# An antibody Fv against a Bradyrhizobium TIGR02449 family protein

The starting design was an antibody Fv, with a heavy chain (HC) and a light chain (LC), that lay along the helices of a TIGR02449 family protein from Bradyrhizobium. The structures and outcomes described here were predicted by computer, and none was tested in an experiment.

Target sequence: MDEFVMLLAELDRCKAEFQHLQNELNLANGAGPTDRAALQDAARRMSGIAARLEAVMRAISKGTESGVH

Starting design: VH: QVQLQQSGPRLVRPSQTLSLTCAISGDSITSSNVIWSWIRQSPSRGLEWLGRTFPKLEGLDDYAVSVKSRITVNPDTSRNQFTLQLNSVTPEDTALYYCAREALARRSHTVYFDYWGQGTLVTVSS VL: QSALTQPASVSGSPGQSITISCTGTSSDAGYYRYVSWYQQHPDKAPKVLLYEVSKRPSGVSSRFSGSKSGNTASLTISGLQAEDQADYHCSSDGRFYTVVFGGGTKLTVL

Here is the predicted structure of the unmutated complex.
Amino acid sequence: MDEFVMLLAELDRCKAEFQHLQNELNLANGAGPTDRAALQDAARRMSGIAARLEAVMRAISKGTESGVH
Amino acid sequence: QVQLQQSGPRLVRPSQTLSLTCAISGDSITSSNVIWSWIRQSPSRGLEWLGRTFPKLEGLDDYAVSVKSRITVNPDTSRNQFTLQLNSVTPEDTALYYCAREALARRSHTVYFDYWGQGTLVTVSS
Amino acid sequence: QSALTQPASVSGSPGQSITISCTGTSSDAGYYRYVSWYQQHPDKAPKVLLYEVSKRPSGVSSRFSGSKSGNTASLTISGLQAEDQADYHCSSDGRFYTVVFGGGTKLTVL
């Protein structure tokens, strides 16, 4: 129960990171071409967000599977 | 009453590994809704959060970008403690080191540091 | 430079009210939604005064209050007392799942 609230907080952090990255990409797209290093950095950040979300989802799955009370 | 008791060396030579321990009493390292952090303080940089561990949430340890390549925070559930390990130290790592408990504010899902250790002044010098 | 900007020092006389600011940058607006404040006396560990901008933990005097407008949070100390002379730090979530602190503010009670 309390453990689930912590997992929800981590999902909020992933959402914040995604929204920030999305805003950066939208601004760069409107300003013209972005250099290759910036695009590679964006890809690394997306991969990091996805990995963290997967870890959070795995922890939720473990909690429901064990029937933690 | 929750207490965080720090231990570790006060003098470390450059290039060595700084290791500190935070022993927890009045709470469990695996308690729900809490996270365990290391923070340091120096005159030039003020308070600087270094990293955290989620003992029950594997893969979610977080570290400050400035130290990420050199730092590990490890829980030890059997001894109800957690450690800081900072590799390859330089004089710039001289600071007062604190361990702290991060409490989760349930409605905002944000954290704040509600209990702090007593502090350990670590000098990195030849 | 810290991601959260605080004045280096502030001063006030006993009985006055003072305000300490903590400002994040506009490029990081999504991260600085909630701020916490800490009081630190010389040679002591910090002690939490406020979390979630304005909430006081049990045992913290109602003379300490907080607010936030845009990217600027404020700590207000009313009825200033000699024991309020200390360093004050703000903190918030930062980028890349981190926590950031402001540079700190030294309060002098005249």

Numbering runs sequentially along each chain and follows no antibody scheme. Binder residues carry HC or LC, and residues without a prefix belong to the target.

The HC covered the target's N-terminal stretch, where acidic D2 and E3 preceded hydrophobic V5, M6 and L7. HC K56 formed a salt bridge with E3, and HC D62 with R52. The LC sat farther along, with LC D93 paired to R13, LC R95 paired to E24, and aromatic side chains against E17, H20 and R45.

## Around M6 and R13

Trial 1 changed V to Y at HC position 111. For this variant, the predicted strength of binding grew. The valine had only grazed R13, and the tyrosine lay at the fringe of M6 and E10. A larger ring may have filled the space better, but such light contacts did not explain the gain. The substitution was kept.

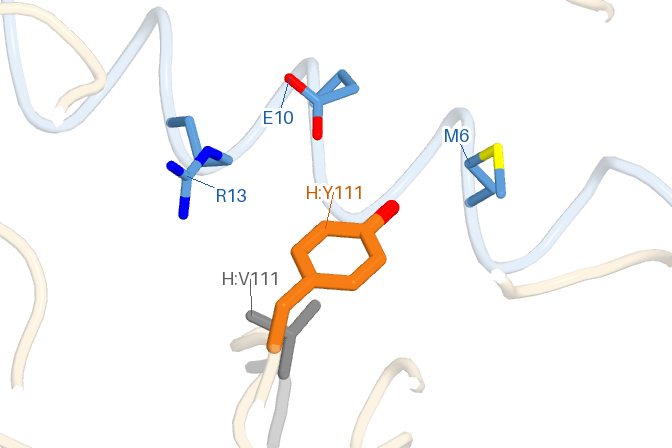
V to Y at HC position 111, with the old side chain gray, the new one orange, and target M6, E10 and R13 blue. In every panel, a dashed line is a polar contact in that particular model; a bond that most other predictions lack is treated as absent in the text.

Trial 2 changed N to Y at HC position 33. Versus the best design so far, the modelled variant was probably an equally good binder. The asparagine had brushed D2, V5 and M6, whereas the tyrosine rested on V5 and M6 and hydrogen-bonded to the D2 backbone. HC S32 lost its packing against D2, perhaps offsetting those gains. The asparagine stayed.

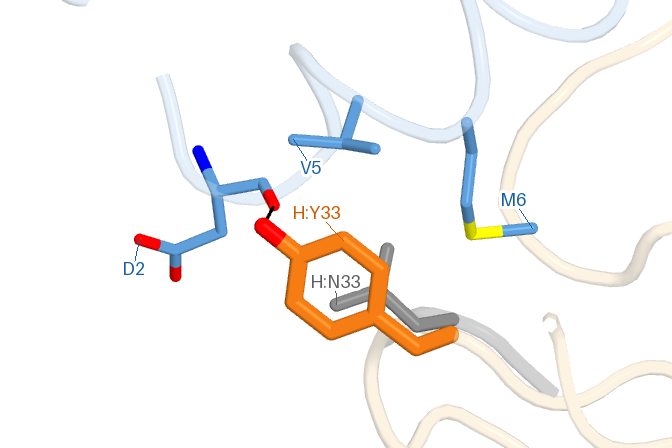
N to Y at HC position 33, beside target D2, V5 and M6.

Trial 3 combined L to G at HC position 60, R to E at HC position 106, and Y to F at LC position 97. The variant's affinity was estimated to be higher than that of the best design so far. HC G60 gave up the leucine's packing against R52, and HC E106 met V5 as the arginine had. LC F97 retained the tyrosine's contacts with R13, E17 and R52, adding C14 and a backbone hydrogen bond to E17. This trial alone could not apportion the credit, and all three were carried forward.

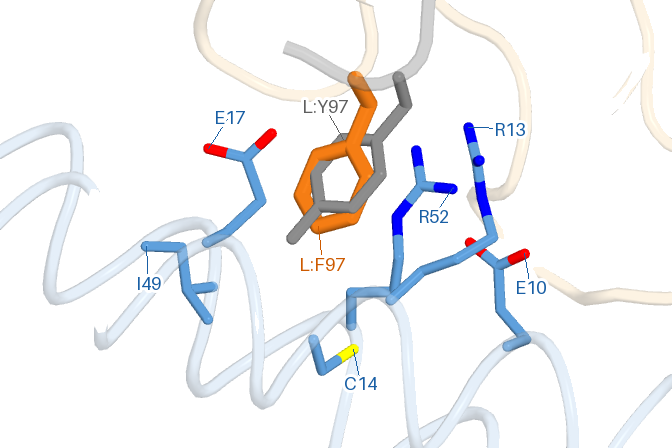
Y to F at LC position 97, among target R13, C14, E17 and R52.

## The acidic N-terminus

Trial 4 changed S to P at HC position 32, N to D at HC position 33, and G to A at HC position 60. Against the best design so far, the variant lost on predicted affinity. The serine had leaned on D2 and hydrogen-bonded to the E3 backbone, while proline, which lacks a donor, scarcely reached either. The aspartate made only faint contacts but brought negative charge toward D2. The alanine gained packing and a backbone hydrogen bond with R52. No single cause was isolated, and none of the three was kept.

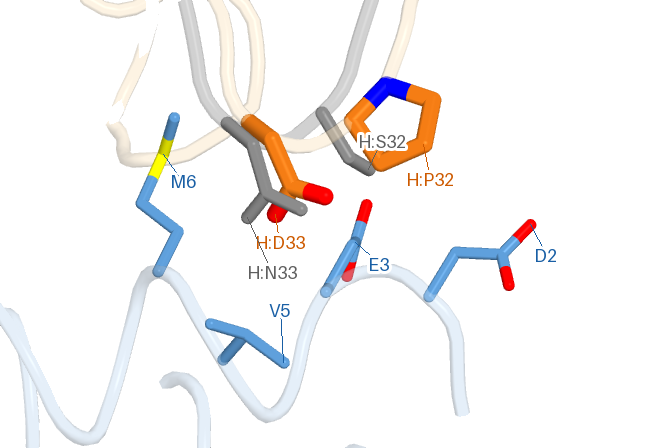
S to P at HC position 32 and N to D at HC position 33, near target D2, E3, V5 and M6.

Trial 5 changed S to Y at HC position 32. In the model, this variant behaved as a compromised binder. The ring lay against D2 and E3, but the serine's hydrogen bond disappeared, as did the salt bridge from HC K56 to E3. Bulk here may have disturbed the polar contacts around E3, and the serine remained.

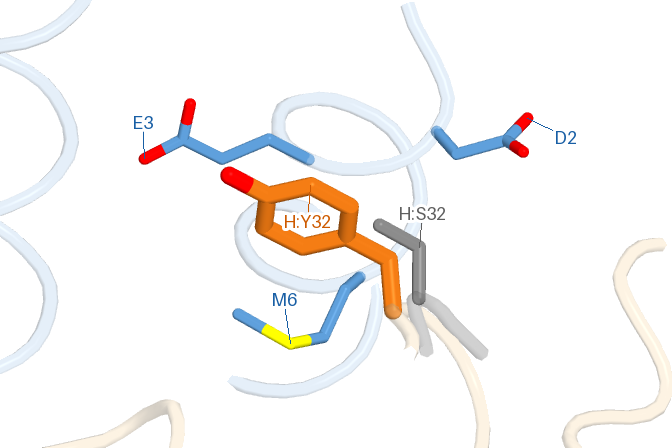
S to Y at HC position 32, with target D2, E3 and M6.

## The middle of the helical face

Trial 6 changed F back to Y at LC position 97. For this variant, the computed strength of binding shrank. The ring still met R13, E17 and R52, but lost C14 and the backbone hydrogen bond to E17. This reversal isolated one substitution from trial 3 and supported keeping phenylalanine. The two residues differ only by a hydroxyl, which presumably fitted poorly here.

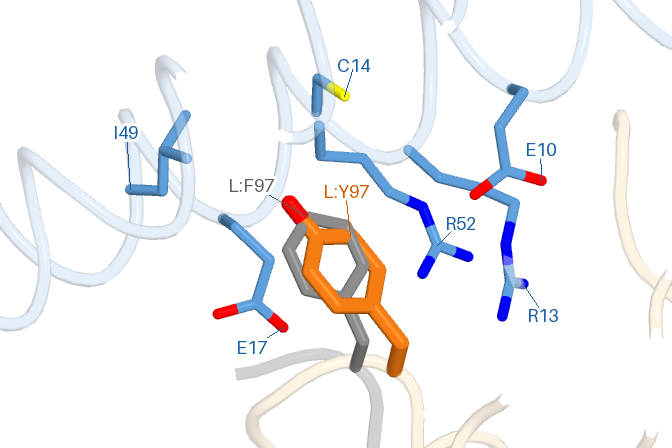
F to Y at LC position 97, among target R13, C14, E17 and R52.

Trial 7 changed F to T at LC position 96. Versus the best design so far, the variant was predicted to bind about equally well. Threonine preserved the backbone hydrogen bond to E17 but shed the ring's packing against R45, G48 and I49. That packing seemed dispensable, possibly because LC R95 took up contact with R45 and LC F97 with I49. The substitution was not adopted.

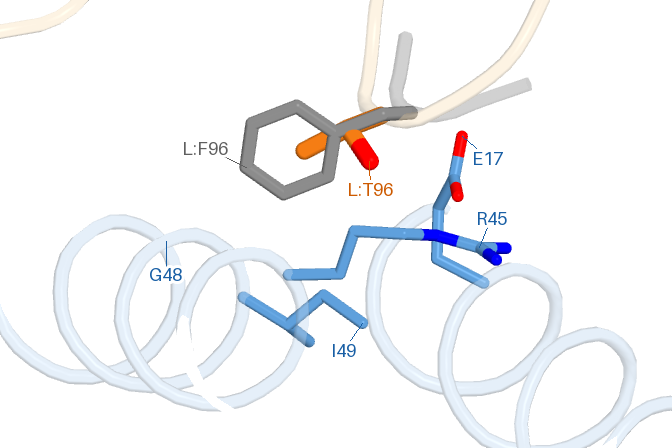
F to T at LC position 96, with target E17, R45, G48 and I49.

Trial 8 changed H to Y at HC position 109. The variant's affinity was estimated to be lower than that of the best design so far. Tyrosine kept the packing against A9 and D12 and added L8, but forfeited histidine's hydrogen bond to D12 and backbone hydrogen bond to R13. Those bonds apparently mattered more than extra surface, and histidine was retained.

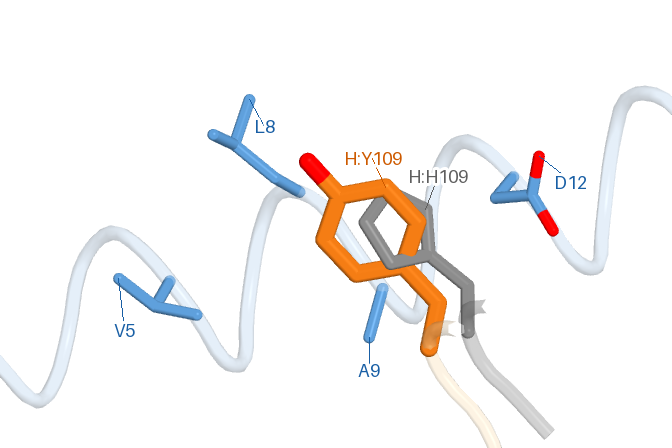
H to Y at HC position 109, beside target L8, A9 and D12.

## The two ends of the site

Trial 9 combined S to E at HC position 32, G to S at LC position 30, and Y to N at LC position 31. Against the best design so far, the variant lost on computed affinity. HC E32 gave up the serine's hydrogen bond and placed a like charge near E3. LC S30 lost the glycine's backbone hydrogen bond to H20. LC N31 made its own backbone bond to H20, but lacked the tyrosine's hydrogen bonds to E17, E24 and R45. Any of these could have contributed, and the set was dropped.

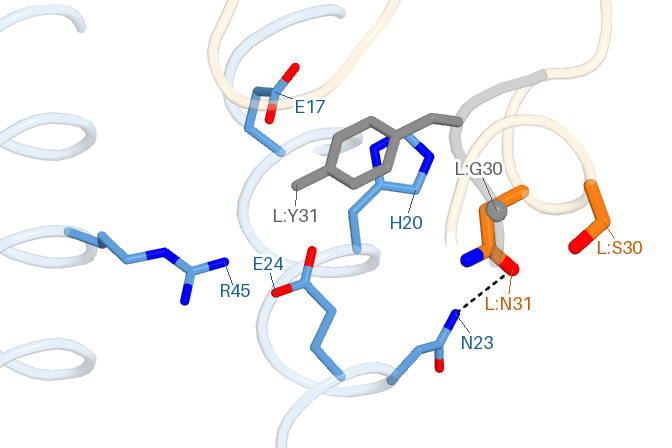
Y to N at LC position 31 and G to S at LC position 30, near target E17, H20, E24 and R45.

Trial 10 changed N to D at HC position 33, this time alone. The modelled variant behaved as a poorer binder and was set aside. Neither side chain made much contact, but the hydrogen bonds from HC S32 to E3 and HC H109 to R13 vanished. Because aspartate is about the size of asparagine, and neutral tyrosine had been tolerated, repulsion from the acidic N-terminus was a plausible cause.

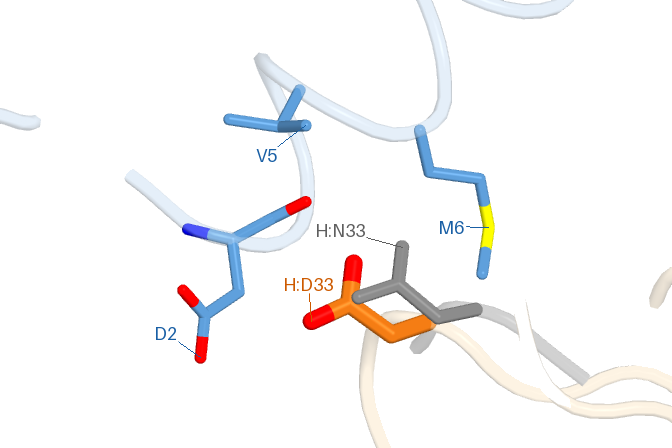
N to D at HC position 33, with target D2, V5 and M6.

## The basic stretch from R44 to R52

Trial 11 combined N to I at HC position 33, L to S at HC position 57, and F to W at LC position 96. For this variant, the predicted strength of binding shrank sharply. HC I33 settled against D2, but HC S57 abandoned the leucine's packing against R52, A55 and V56. LC W96 held E17 and R45 while losing G48 and I49, and HC F54 came away from M6 and E10. Lost hydrophobic packing was a likely cause, though no one substitution could be blamed. All were discarded.

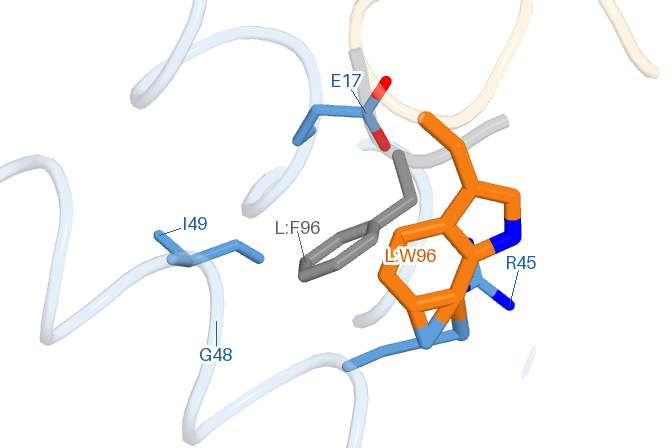
F to W at LC position 96, beside target E17, R45, G48 and I49.

Trial 12 changed G to R at HC position 60. Versus the best design so far, the modelled variant was probably the weaker binder. Glycine had hardly reached R52, whereas arginine lay against R52 and A55, bringing positive charges together. Repulsion, along with the loss of packing between HC L57 and R52, may have outweighed the added contact. Glycine stayed.

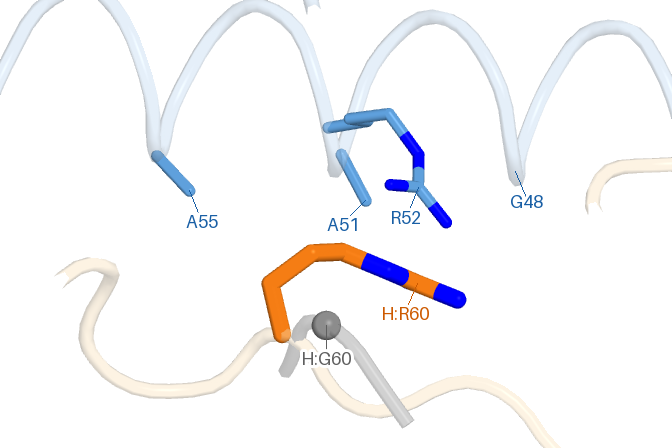
G to R at HC position 60, near target R52 and A55.

Trial 13 changed F to E at LC position 96. The variant's affinity was estimated to be higher than that of the best design so far. Glutamate kept the backbone hydrogen bond to E17 and the packing against R45, exchanging G48 and I49 for a salt bridge with R44. Since replacing the ring with threonine had made little difference, complementary charge was the likely benefit. LC E96 was carried forward.

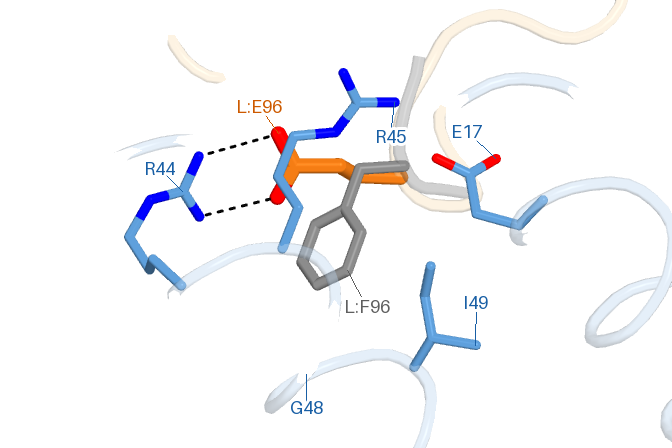
F to E at LC position 96, with target E17, R44 and R45.

## The rims at E3 and H20

Trial 14 combined K to I at HC position 56, G to H at LC position 30, and R to W at LC position 33. Against the best design so far, the variant roughly tied on predicted affinity. HC I56 lost the salt bridge to E3 but extended its packing to M6 and L7. LC H30 replaced a backbone hydrogen bond to H20 with packing. The arginine had skimmed A16, and LC W33 found no lasting partner. Gains and losses may have cancelled, and the set was not kept.

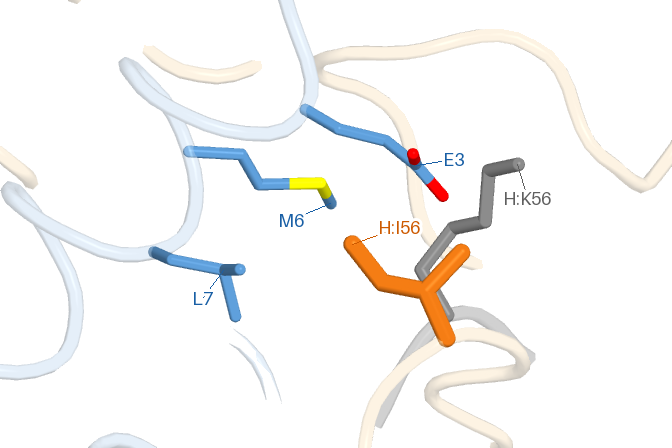
K to I at HC position 56, beside target E3, M6 and L7.

Trial 15 combined H to E at HC position 109, Y to L at LC position 31, and R to Y at LC position 95. In the prediction, this variant behaved as a compromised binder. HC E109 put a negative charge beside D12, where histidine had hydrogen-bonded. LC L31 still touched H20 but could not bond to E24 or R45. LC Y95 traded the E24 salt bridge for packing and hydrogen bonds with H20 and E24, also removing a like charge near R45. The separate effects were unresolved, and none was adopted.

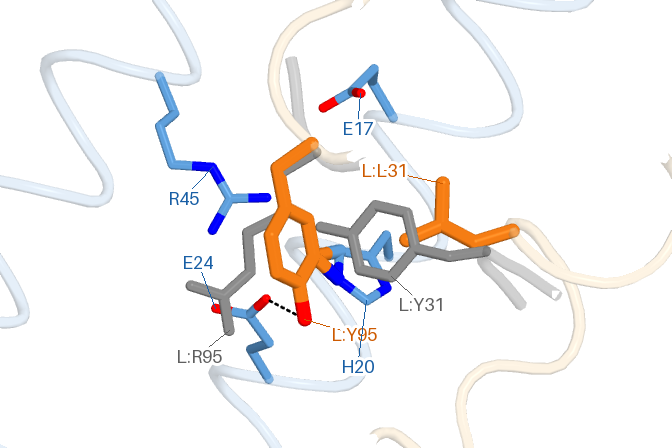
R to Y at LC position 95 and Y to L at LC position 31, near target H20, E24 and R45.

Trial 16 combined S to Y at HC position 32, F to V at HC position 54, and Y to P at LC position 31. For this variant, the expected strength of binding shrank. HC Y32 hydrogen-bonded to E3, but the HC K56 salt bridge disappeared, as in trial 5. The shorter HC V54 scarcely reached M6, and LC P31 kept H20 without the bonds to E24 and R45. Each was a possible liability, and the set was rejected.

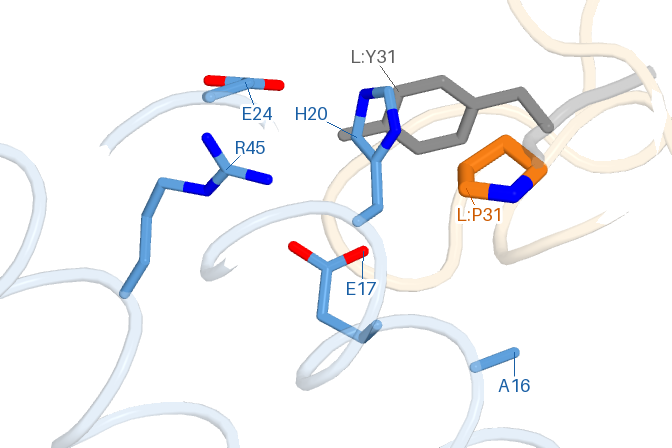
Y to P at LC position 31, with target H20, E24 and R45.

## The whole interface

The best design overall came from trial 13 and was predicted to bind far better than the start, with moderate confidence in its modelled interface. It carried HC G60, HC E106, HC Y111, LC E96 and LC F97.

Final design: VH: QVQLQQSGPRLVRPSQTLSLTCAISGDSITSSNVIWSWIRQSPSRGLEWLGRTFPKLEGGDDYAVSVKSRITVNPDTSRNQFTLQLNSVTPEDTALYYCAREALAERSHTYYFDYWGQGTLVTVSS VL: QSALTQPASVSGSPGQSITISCTGTSSDAGYYRYVSWYQQHPDKAPKVLLYEVSKRPSGVSSRFSGSKSGNTASLTISGLQAEDQADYHCSSDGREFTVVFGGGTKLTVL

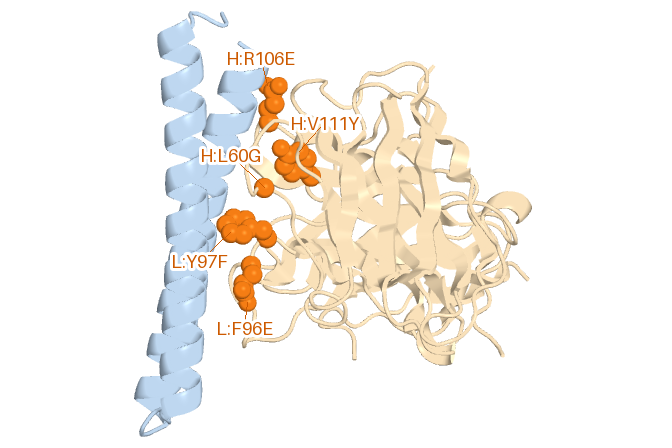
The final complex, with the target pale blue, the binder pale orange, and side chains that differ from the start as orange spheres.

The predictions favored an acid at LC position 96 facing R44, phenylalanine over tyrosine at LC position 97, and tyrosine over valine at HC position 111. They also favored the hydrogen bonding of HC S32 and HC H109 over a bulkier tyrosine at either site. Less directly, the combined substitutions supported keeping hydrophobic HC F54 on M6, HC L57 on A55 and V56, and the polar ring of LC Y31 among H20, E24 and R45. The salt bridges from HC D62 to R52 and LC D93 to R13 appeared in both the starting and final designs but were never probed. The predictions disfavored adding like charge, particularly an acid at HC position 33 near D2 or an arginine at HC position 60 beside the target's R52.